Nanobody variants against an Enterobacterales tail assembly chaperone

Target, the tail assembly chaperone: MATKFTLNPKPTFKLSVSIPRPGEDDGVVTLIVRHKTRKQLKDMEDNLKRAAELVDGSADQVDAPLNYLAEIIESWNIDSEYNRDNLALLLENYPRAFDSIVSAYTKELYAVREKNS

Starting nanobody, numbered sequentially along the chain: QVQLQESGGGLVQPGGSLRLSCAASGFTINDHAMSWVRQAPGEGREWVSYITPFGLFSYYADSVKGRFTIARDNVKNTLYLLMDSLKSDDTAVYYCARADFLYRGGRFRLTYDVWGQGTQVTVSS

Predicted starting complex, target first:
């Protein structure tokens, strides 16, 4: 049964992400992520950049990267509840997790296919 | 070993143009956010330009907007800074850097985890 092309994409899709772990092989996690339009993604990226420009350590702690992931992740297959606290713990324990997730998400969202790997 | 190496700097007259290159090895440059940062003599480092993963969005400091263009060549695994209408104020050592948001102690900070050695750009008559 062929999936019919429609103007409105599915609201979510599955994403597999390989996350580097200290002293171990990469761990693979599966996320259910939300579709974002180019405008929505642009707004999210603008917020991330703007937050990074606030480099003075103000009392308004910049959670922009955590907010970024919370906007795209609906659930995960990690054997812990998906919530904001556990998302923060993932990022705290695995320094490369943020970059790995964003790269995989952006690549899949725009269907970028690598010619060389 | 993850590395970045800049080239393309030199001496140029005001109003001139240069193209800086930043060759990446040990990682795929297109998968990462990248910045150009410059440091003039006696000054702190100044962010110049930033490109998101896969090049979807590019950002520029107000001082270079409209004159500089950040670009990449995925086949050559190379980041570029195309500089037009150069001014004496653009004289600096230019670095490319891989941007990373480090989560630590409940906070994110923009950090640059890989730097090139820099290339000198001098704008003088």
């Amino acid at each position: 049964m062929a999936t019919k092309f429609t103007l409105n994409p599915k609201p979510t899709f599955k994403l597999s992400v390989s996350i580097p772990r200290p002293g171990e092989d990469d761990g693979v996690v599966t996320l259910i992520v939300r579709h974002k339009t180019r405008k929505q993604l642009k707004d999210m990226e603008d917020n991330l950049k703007r937050a990074a420009e606030l480099v003075d350590g103000s009392a308004d702690q910049v959670d922009a990267p955590l907010n970024y992931l919370a906007e795209i992740i609906e659930s995960w297959n990690i054997d812990s509840e998906y919530n904001r606290d556990n998302l923060a713990l993932l990022l705290e324990n695995y320094p490369r997790a943020f970059d790995s997730i964003v790269s995989a998400y952006t690549k899949e969202l725009y269907a970028v296919r690598e010619k060389n790997s | 070993q993850v590395q970045l190496q800049e080239s393309g700097g030199g001496l140029v007259q005001p109003g001139g143009s240069l193209r800086l290159s930043c060759a990446a090895s040990g990682f795929t440059i297109n998968d990462h956010a990248m910045s150009w940062v410059r440091q003039a003599p006696g000054e702190g480092r100044e962010w110049v330009s930033y490109i998101t993963p896969f090049g979807l969005f590019s950002y520029y400091a107000d001082s270079v907007k409209g004159r500089f263009t950040i670009a990449r060549d995925n086949v050559k695994n190379t980041l570029y800074l195309l500089m037009d209408s150069l001014k004496s104020d653009d004289t600096a050592v230019y670095y490319c850097a891989r941007a990373d948001f480090l989560y630590r102690g409940g906070r994110f900070r923009l950090t640059y985890d890989v730097w090139g050695q820099g290339t000198q750009v001098t704008v003088s008559s």

All structures and binding outcomes here come from computation, not from experiment.

Design 1. Y59V + R98D + F108V. Binder Tyr59, in CDR2, hydrogen-bonds to target Asp46 and lies against Lys49. In CDR3, Arg98 has no steady partner and Phe108 rests on target Pro65. The design is a poorer predicted binder than the start, which remains the running best. No reliable pose emerges. Shrinking two aromatic contact residues may be costly, but the replacements cannot be judged separately.

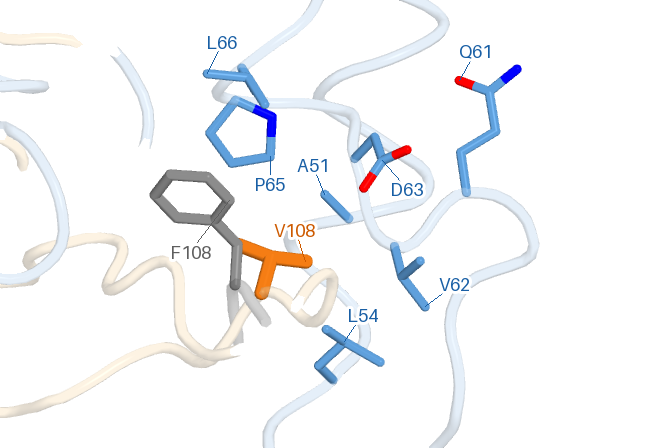
F108V near target Val62, Pro65 and Leu66, with the old side chain gray, the new one orange and target residues blue. The close-ups each come from a single predicted structure, whose polar contacts are dashed; the discussion ignores those that don't recur across predictions.

Design 2. Y103F. Tyr103 in CDR3 lies against target Leu91 and Glu92. This variant is predicted to bind more weakly than the start. Its placement is uncertain, so contacts offer no explanation, although the result suggests that the hydroxyl matters.

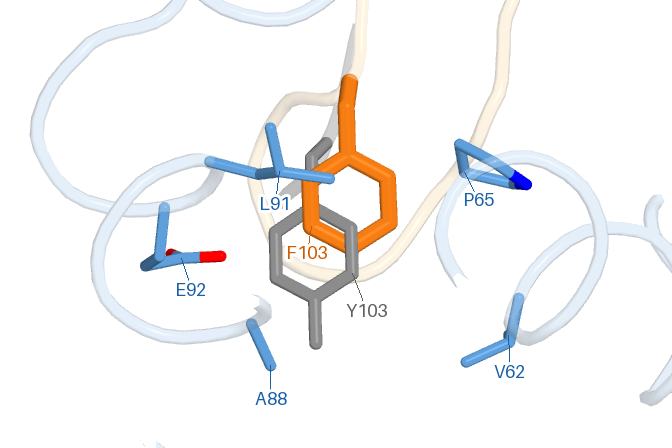
Y103F beside target Pro65, Leu91 and Glu92.

Design 3. G105R. Gly105 in CDR3 makes a backbone hydrogen bond to target Glu92. The modelled interface improves, and this becomes the running best. Arg105 only grazes that glutamate, so any benefit may come from longer-range charge attraction or a less flexible loop.

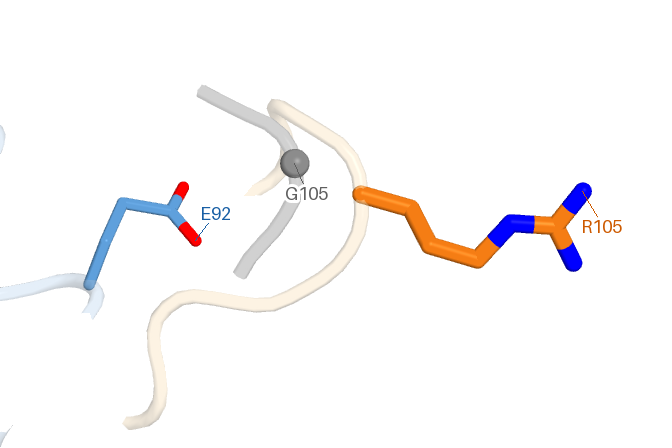
G105R beside target Glu92.

Design 4. F54Y. Phe54 in CDR2 sits against target Ser103, Thr106, Lys107 and Val112. By the score, the design is inferior to the running best. Tyrosine keeps most of these neighbours, trading target Val112 for Ala111, while binder Phe101 reaches target Pro65. The added hydroxyl finds no hydrogen bond on the target and may be costly to shield from water.

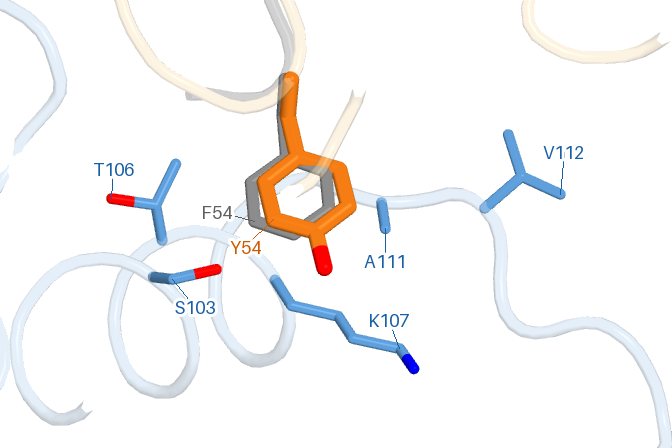
F54Y among target Ser103, Thr106, Lys107, Ala111 and Val112.

Design 5. F108T. In the running best, binder Phe108 contacts target Pro65 and Phe98. Predicted binding is weaker. The complex has no dependable pose, but a small, polar, branched side chain is plausibly a poor match for this nonpolar patch.

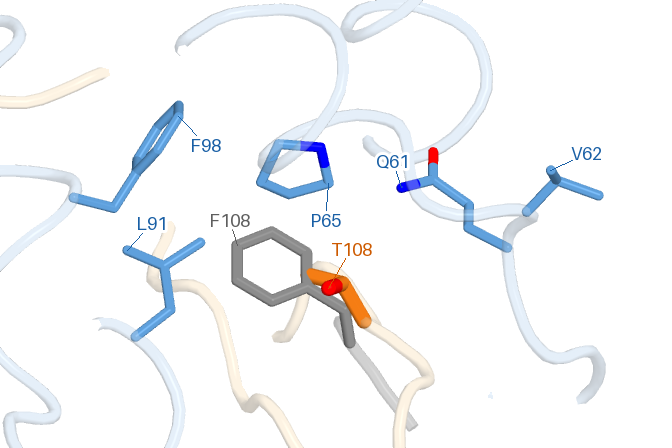
F108T near target Pro65, Leu91 and Phe98.

Design 6. R98G + Y103N + R107K, all in CDR3. Arg98 lies near the like charge of target Arg96, Tyr103 covers target Pro65, Leu91 and Glu92, and Arg107 brushes target Gly57 and Val62. The combination is a poorer predicted binder. It cannot be placed with confidence. Losing the tyrosine ring is one possible cause, though no replacement is isolated.

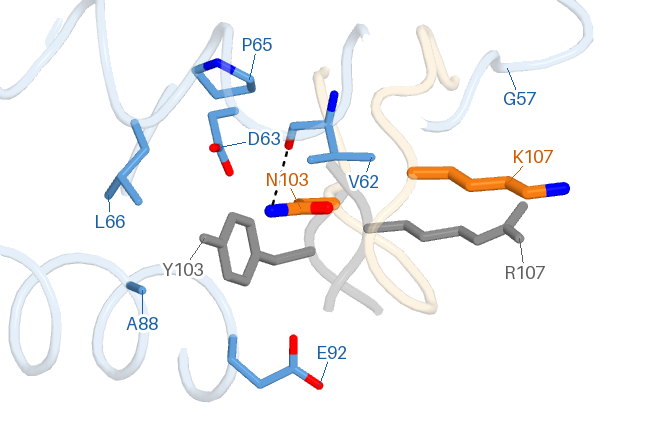
Y103N + R107K near target Gly57, Val62, Pro65 and Glu92.

Design 7. R109L. Arg109 in CDR3 leans on target Val55. The modelled interface deteriorates. Leucine meets target Ala59 instead, and binder Trp47, Arg107 and Tyr112 pick up target Glu53, Val62 and Val55, respectively. These added contacts do not explain the decline; perhaps a positive charge better suits this acidic target loop.

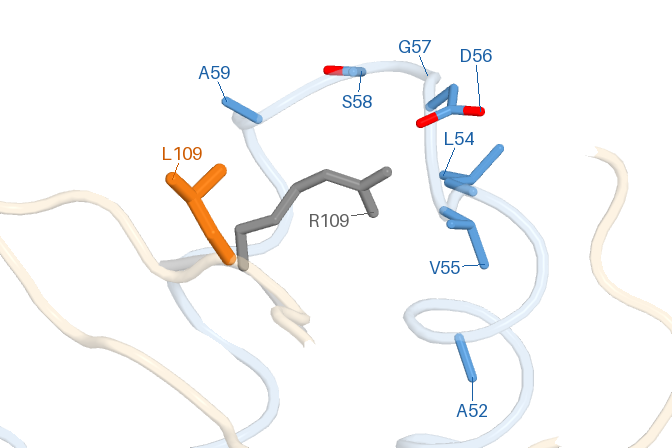
R109L along the target loop containing Val55, Asp56 and Ala59.

Design 8. F108L. The ring of binder Phe108 rests against target Pro65 and Phe98. The design is predicted to bind much more weakly than the running best. No trustworthy pose is found. Since leucine is also nonpolar, this version of CDR3 may depend on the ring's size or shape.

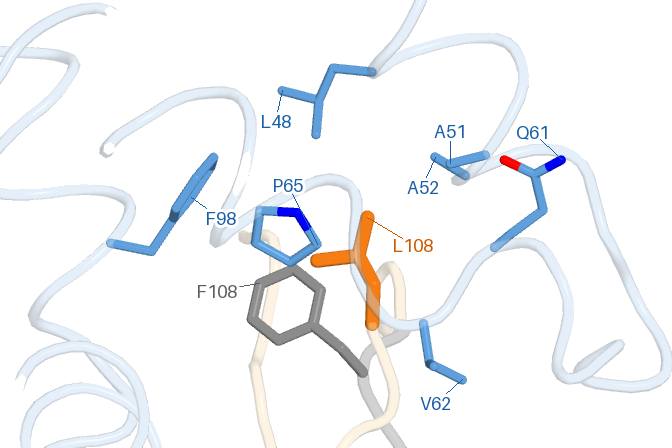
F108L near target Leu48, Pro65 and Phe98.

Design 9. D100R + F101W + F108L, all in CDR3. Asp100 forms a salt bridge with target Arg96 but sits near the like charge of target Asp99. Phe101 touches target Leu48, Ala52 and Phe98, and Phe108 touches target Pro65 and Phe98. This is a better predicted binder, and all three replacements join G105R in the running best. Arg100 now pairs with target Asp99, while lying near the positive Arg96. Trp101 keeps the old contacts and adds packing on target Asp99, with backbone hydrogen bonds to that residue and Arg96. Leu108 extends its patch to target Leu48. Binder Phe54 also gains target Ala111, and binder Tyr103 bonds to target Pro95, backbone to backbone. The neighbouring replacements may reseat the loop so that leucine, costly alone, now fits.

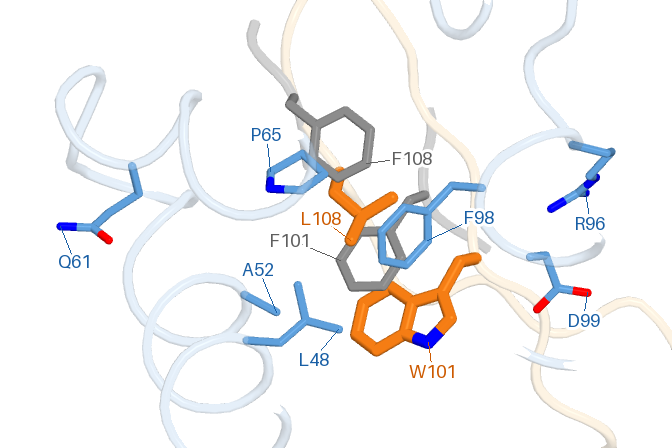
F101W + F108L among target Leu48, Ala52, Pro65, Arg96, Phe98 and Asp99.

Design 10. F57Y. Phe57 in CDR2 lies along a target helix, on Arg38, Leu41, Lys42 and Glu45. The modelled interface deteriorates sharply. Tyrosine hydrogen-bonds to target Tyr110 and the Arg38 backbone but leaves Leu41. Binder Leu56 loses its backbone bond to target Arg38, and binder Tyr50 and Phe54 lose target Lys49 and Ala111, respectively. Accommodating the hydroxyl probably displaces CDR2.

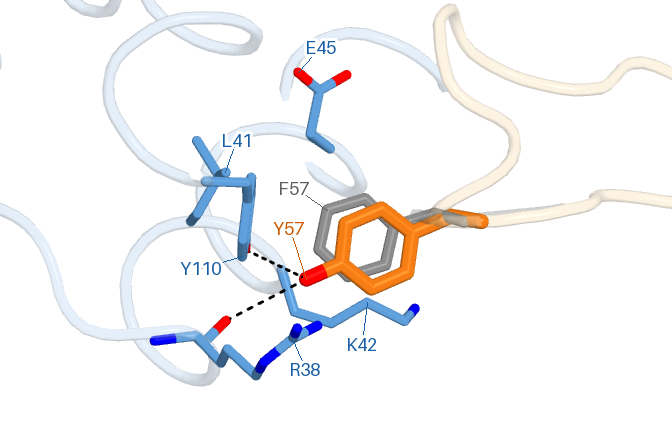
F57Y among target Arg38, Leu41, Lys42, Glu45 and Tyr110.

Design 11. L102Q. Leu102 in CDR3 covers target Pro95 and Arg96. The result is inferior by the score. Glutamine only skims the proline. Binder Leu56 gains target Thr106, but binder Arg100 loses its salt bridge to target Asp99, and Tyr103 its backbone bond to target Pro95. Leucine's nonpolar packing likely steadies the loop on either side.

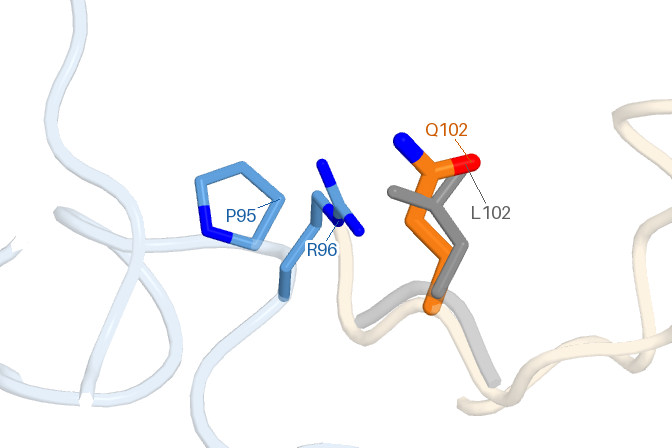
L102Q beside target Pro95 and Arg96.

Design 12. Y103R. Binder Tyr103 contacts target Pro65, Leu91 and Glu92 and bonds to the Pro95 backbone. This design is a far poorer predicted binder. Arginine forms salt bridges with target Asp63 and Glu92, but the ring's packing disappears, and binder Leu102 and Leu108 come away from target Pro95 and Phe98, respectively. Binder Tyr50 also loses target Lys49. Charge pairs apparently cannot make up for the aromatic fit.

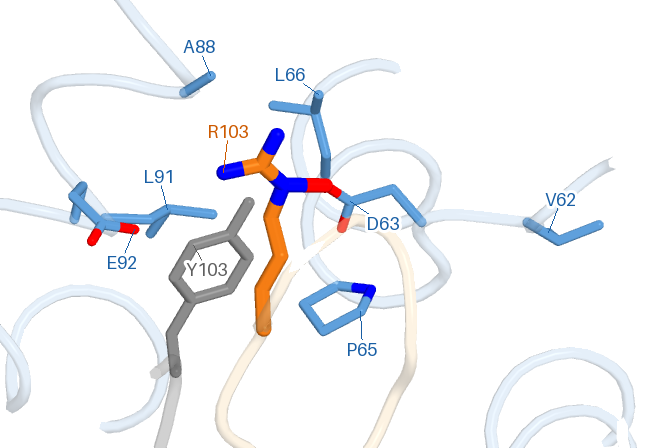
Y103R among target Asp63, Pro65, Leu91 and Glu92.

Design 13. W101F restores the starting residue. Binder Trp101 touches target Leu48, Ala52, Phe98 and Asp99, with backbone bonds to Arg96 and Asp99. Binding is predicted to weaken, so tryptophan stays. Phenylalanine keeps the nonpolar partners and the bond to target Asp99, but loses the Asp99 packing and the Arg96 bond. Binder Tyr50 loses target Lys49. This isolates a contribution from the larger ring, which probably seats the loop better.

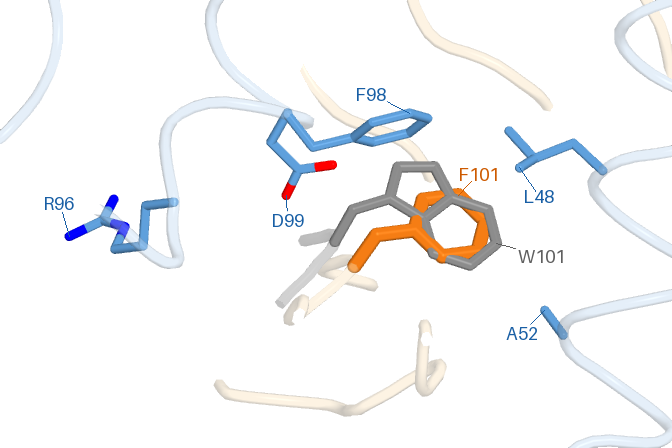
W101F among target Leu48, Ala52, Arg96, Phe98 and Asp99.

Design 14. R100F. Binder Arg100 packs and forms a salt bridge with target Asp99, close to the like charge of target Arg96. The design is predicted to bind far more tightly and becomes the running best. Phe100 lies against target Arg96, and the pose shifts. Binder Trp47 and Tyr50 gain target Leu54, binder Leu56 gains target Thr106, and binder Trp101 leaves target Leu48 and Phe98. Either charge at position 100 faces a repelling neighbour; a neutral ring likely avoids that conflict and may add a cation–π interaction.

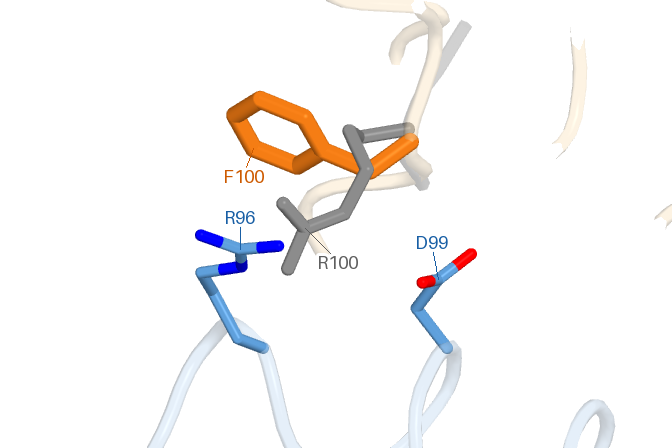
R100F beside target Arg96 and Asp99.

Design 15. F57M + Y59W + R107N. Binder Phe57 covers target Arg38, Leu41, Lys42 and Glu45. Binder Tyr59 hydrogen-bonds to target Asp46 and touches Lys49 and Val55, while binder Arg107 just reaches target Glu53 and Pro65. By the score, the combination is far inferior. The pose moves: Met57 keeps only target Glu45, Trp59 keeps only target Lys49, and Asn107 brushes target Val62. Binder Trp47 and Tyr50 lose target Leu54, and Tyr50 also loses target Lys49. Eroded CDR2 packing is the likely cause, though no single replacement can be blamed.

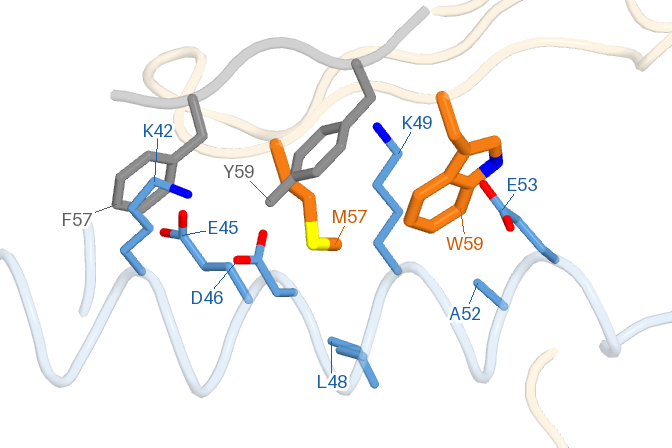
F57M + Y59W near target Lys42, Glu45, Asp46 and Lys49.

The overall best is design 14, carrying D100F + F101W + G105R + F108L relative to the start. It is a far better predicted binder than the starting nanobody, with a confidently modelled interface.

Final sequence: QVQLQESGGGLVQPGGSLRLSCAASGFTINDHAMSWVRQAPGEGREWVSYITPFGLFSYYADSVKGRFTIARDNVKNTLYLLMDSLKSDDTAVYYCARAFWLYRRGRLRLTYDVWGQGTQVTVSS

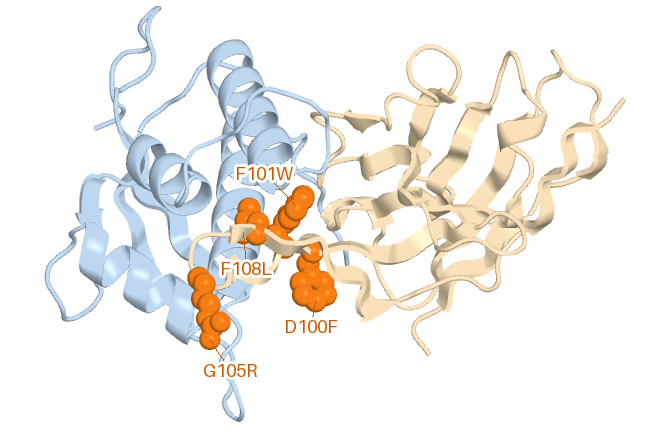
The final complex, with the target pale blue, the binder pale orange and side chains that differ from the start as orange spheres.

Against this target, the predictions favor a CDR3 built around aromatic and nonpolar side chains. They prefer a neutral ring at 100 against target Arg96, and tryptophan at 101, which ends up on target Lys49, Ala52 and Leu54 with a backbone bond to Asp99. Leucine at 102 covers target Pro95, tyrosine at 103 covers target Pro65, Leu91 and Glu92, and arginine is preferred to glycine at 105. Position 108 appears to need nonpolar bulk against target Pro65 and Phe98, with leucine tolerated only alongside the replacements at 100 and 101.

In CDR2, the predictions favor keeping phenylalanine at 54 and 57, the Leu56 backbone bond to target Arg38 and, less certainly, Tyr59 on target Asp46. Binder Tyr50 and framework Trp47 add packing on target Leu54. The predictions disfavor hydroxyls on the rings at 54 and 57, glutamine at 102, leucine at 109, and new hydrogen bonds or salt bridges that come at the expense of existing packing.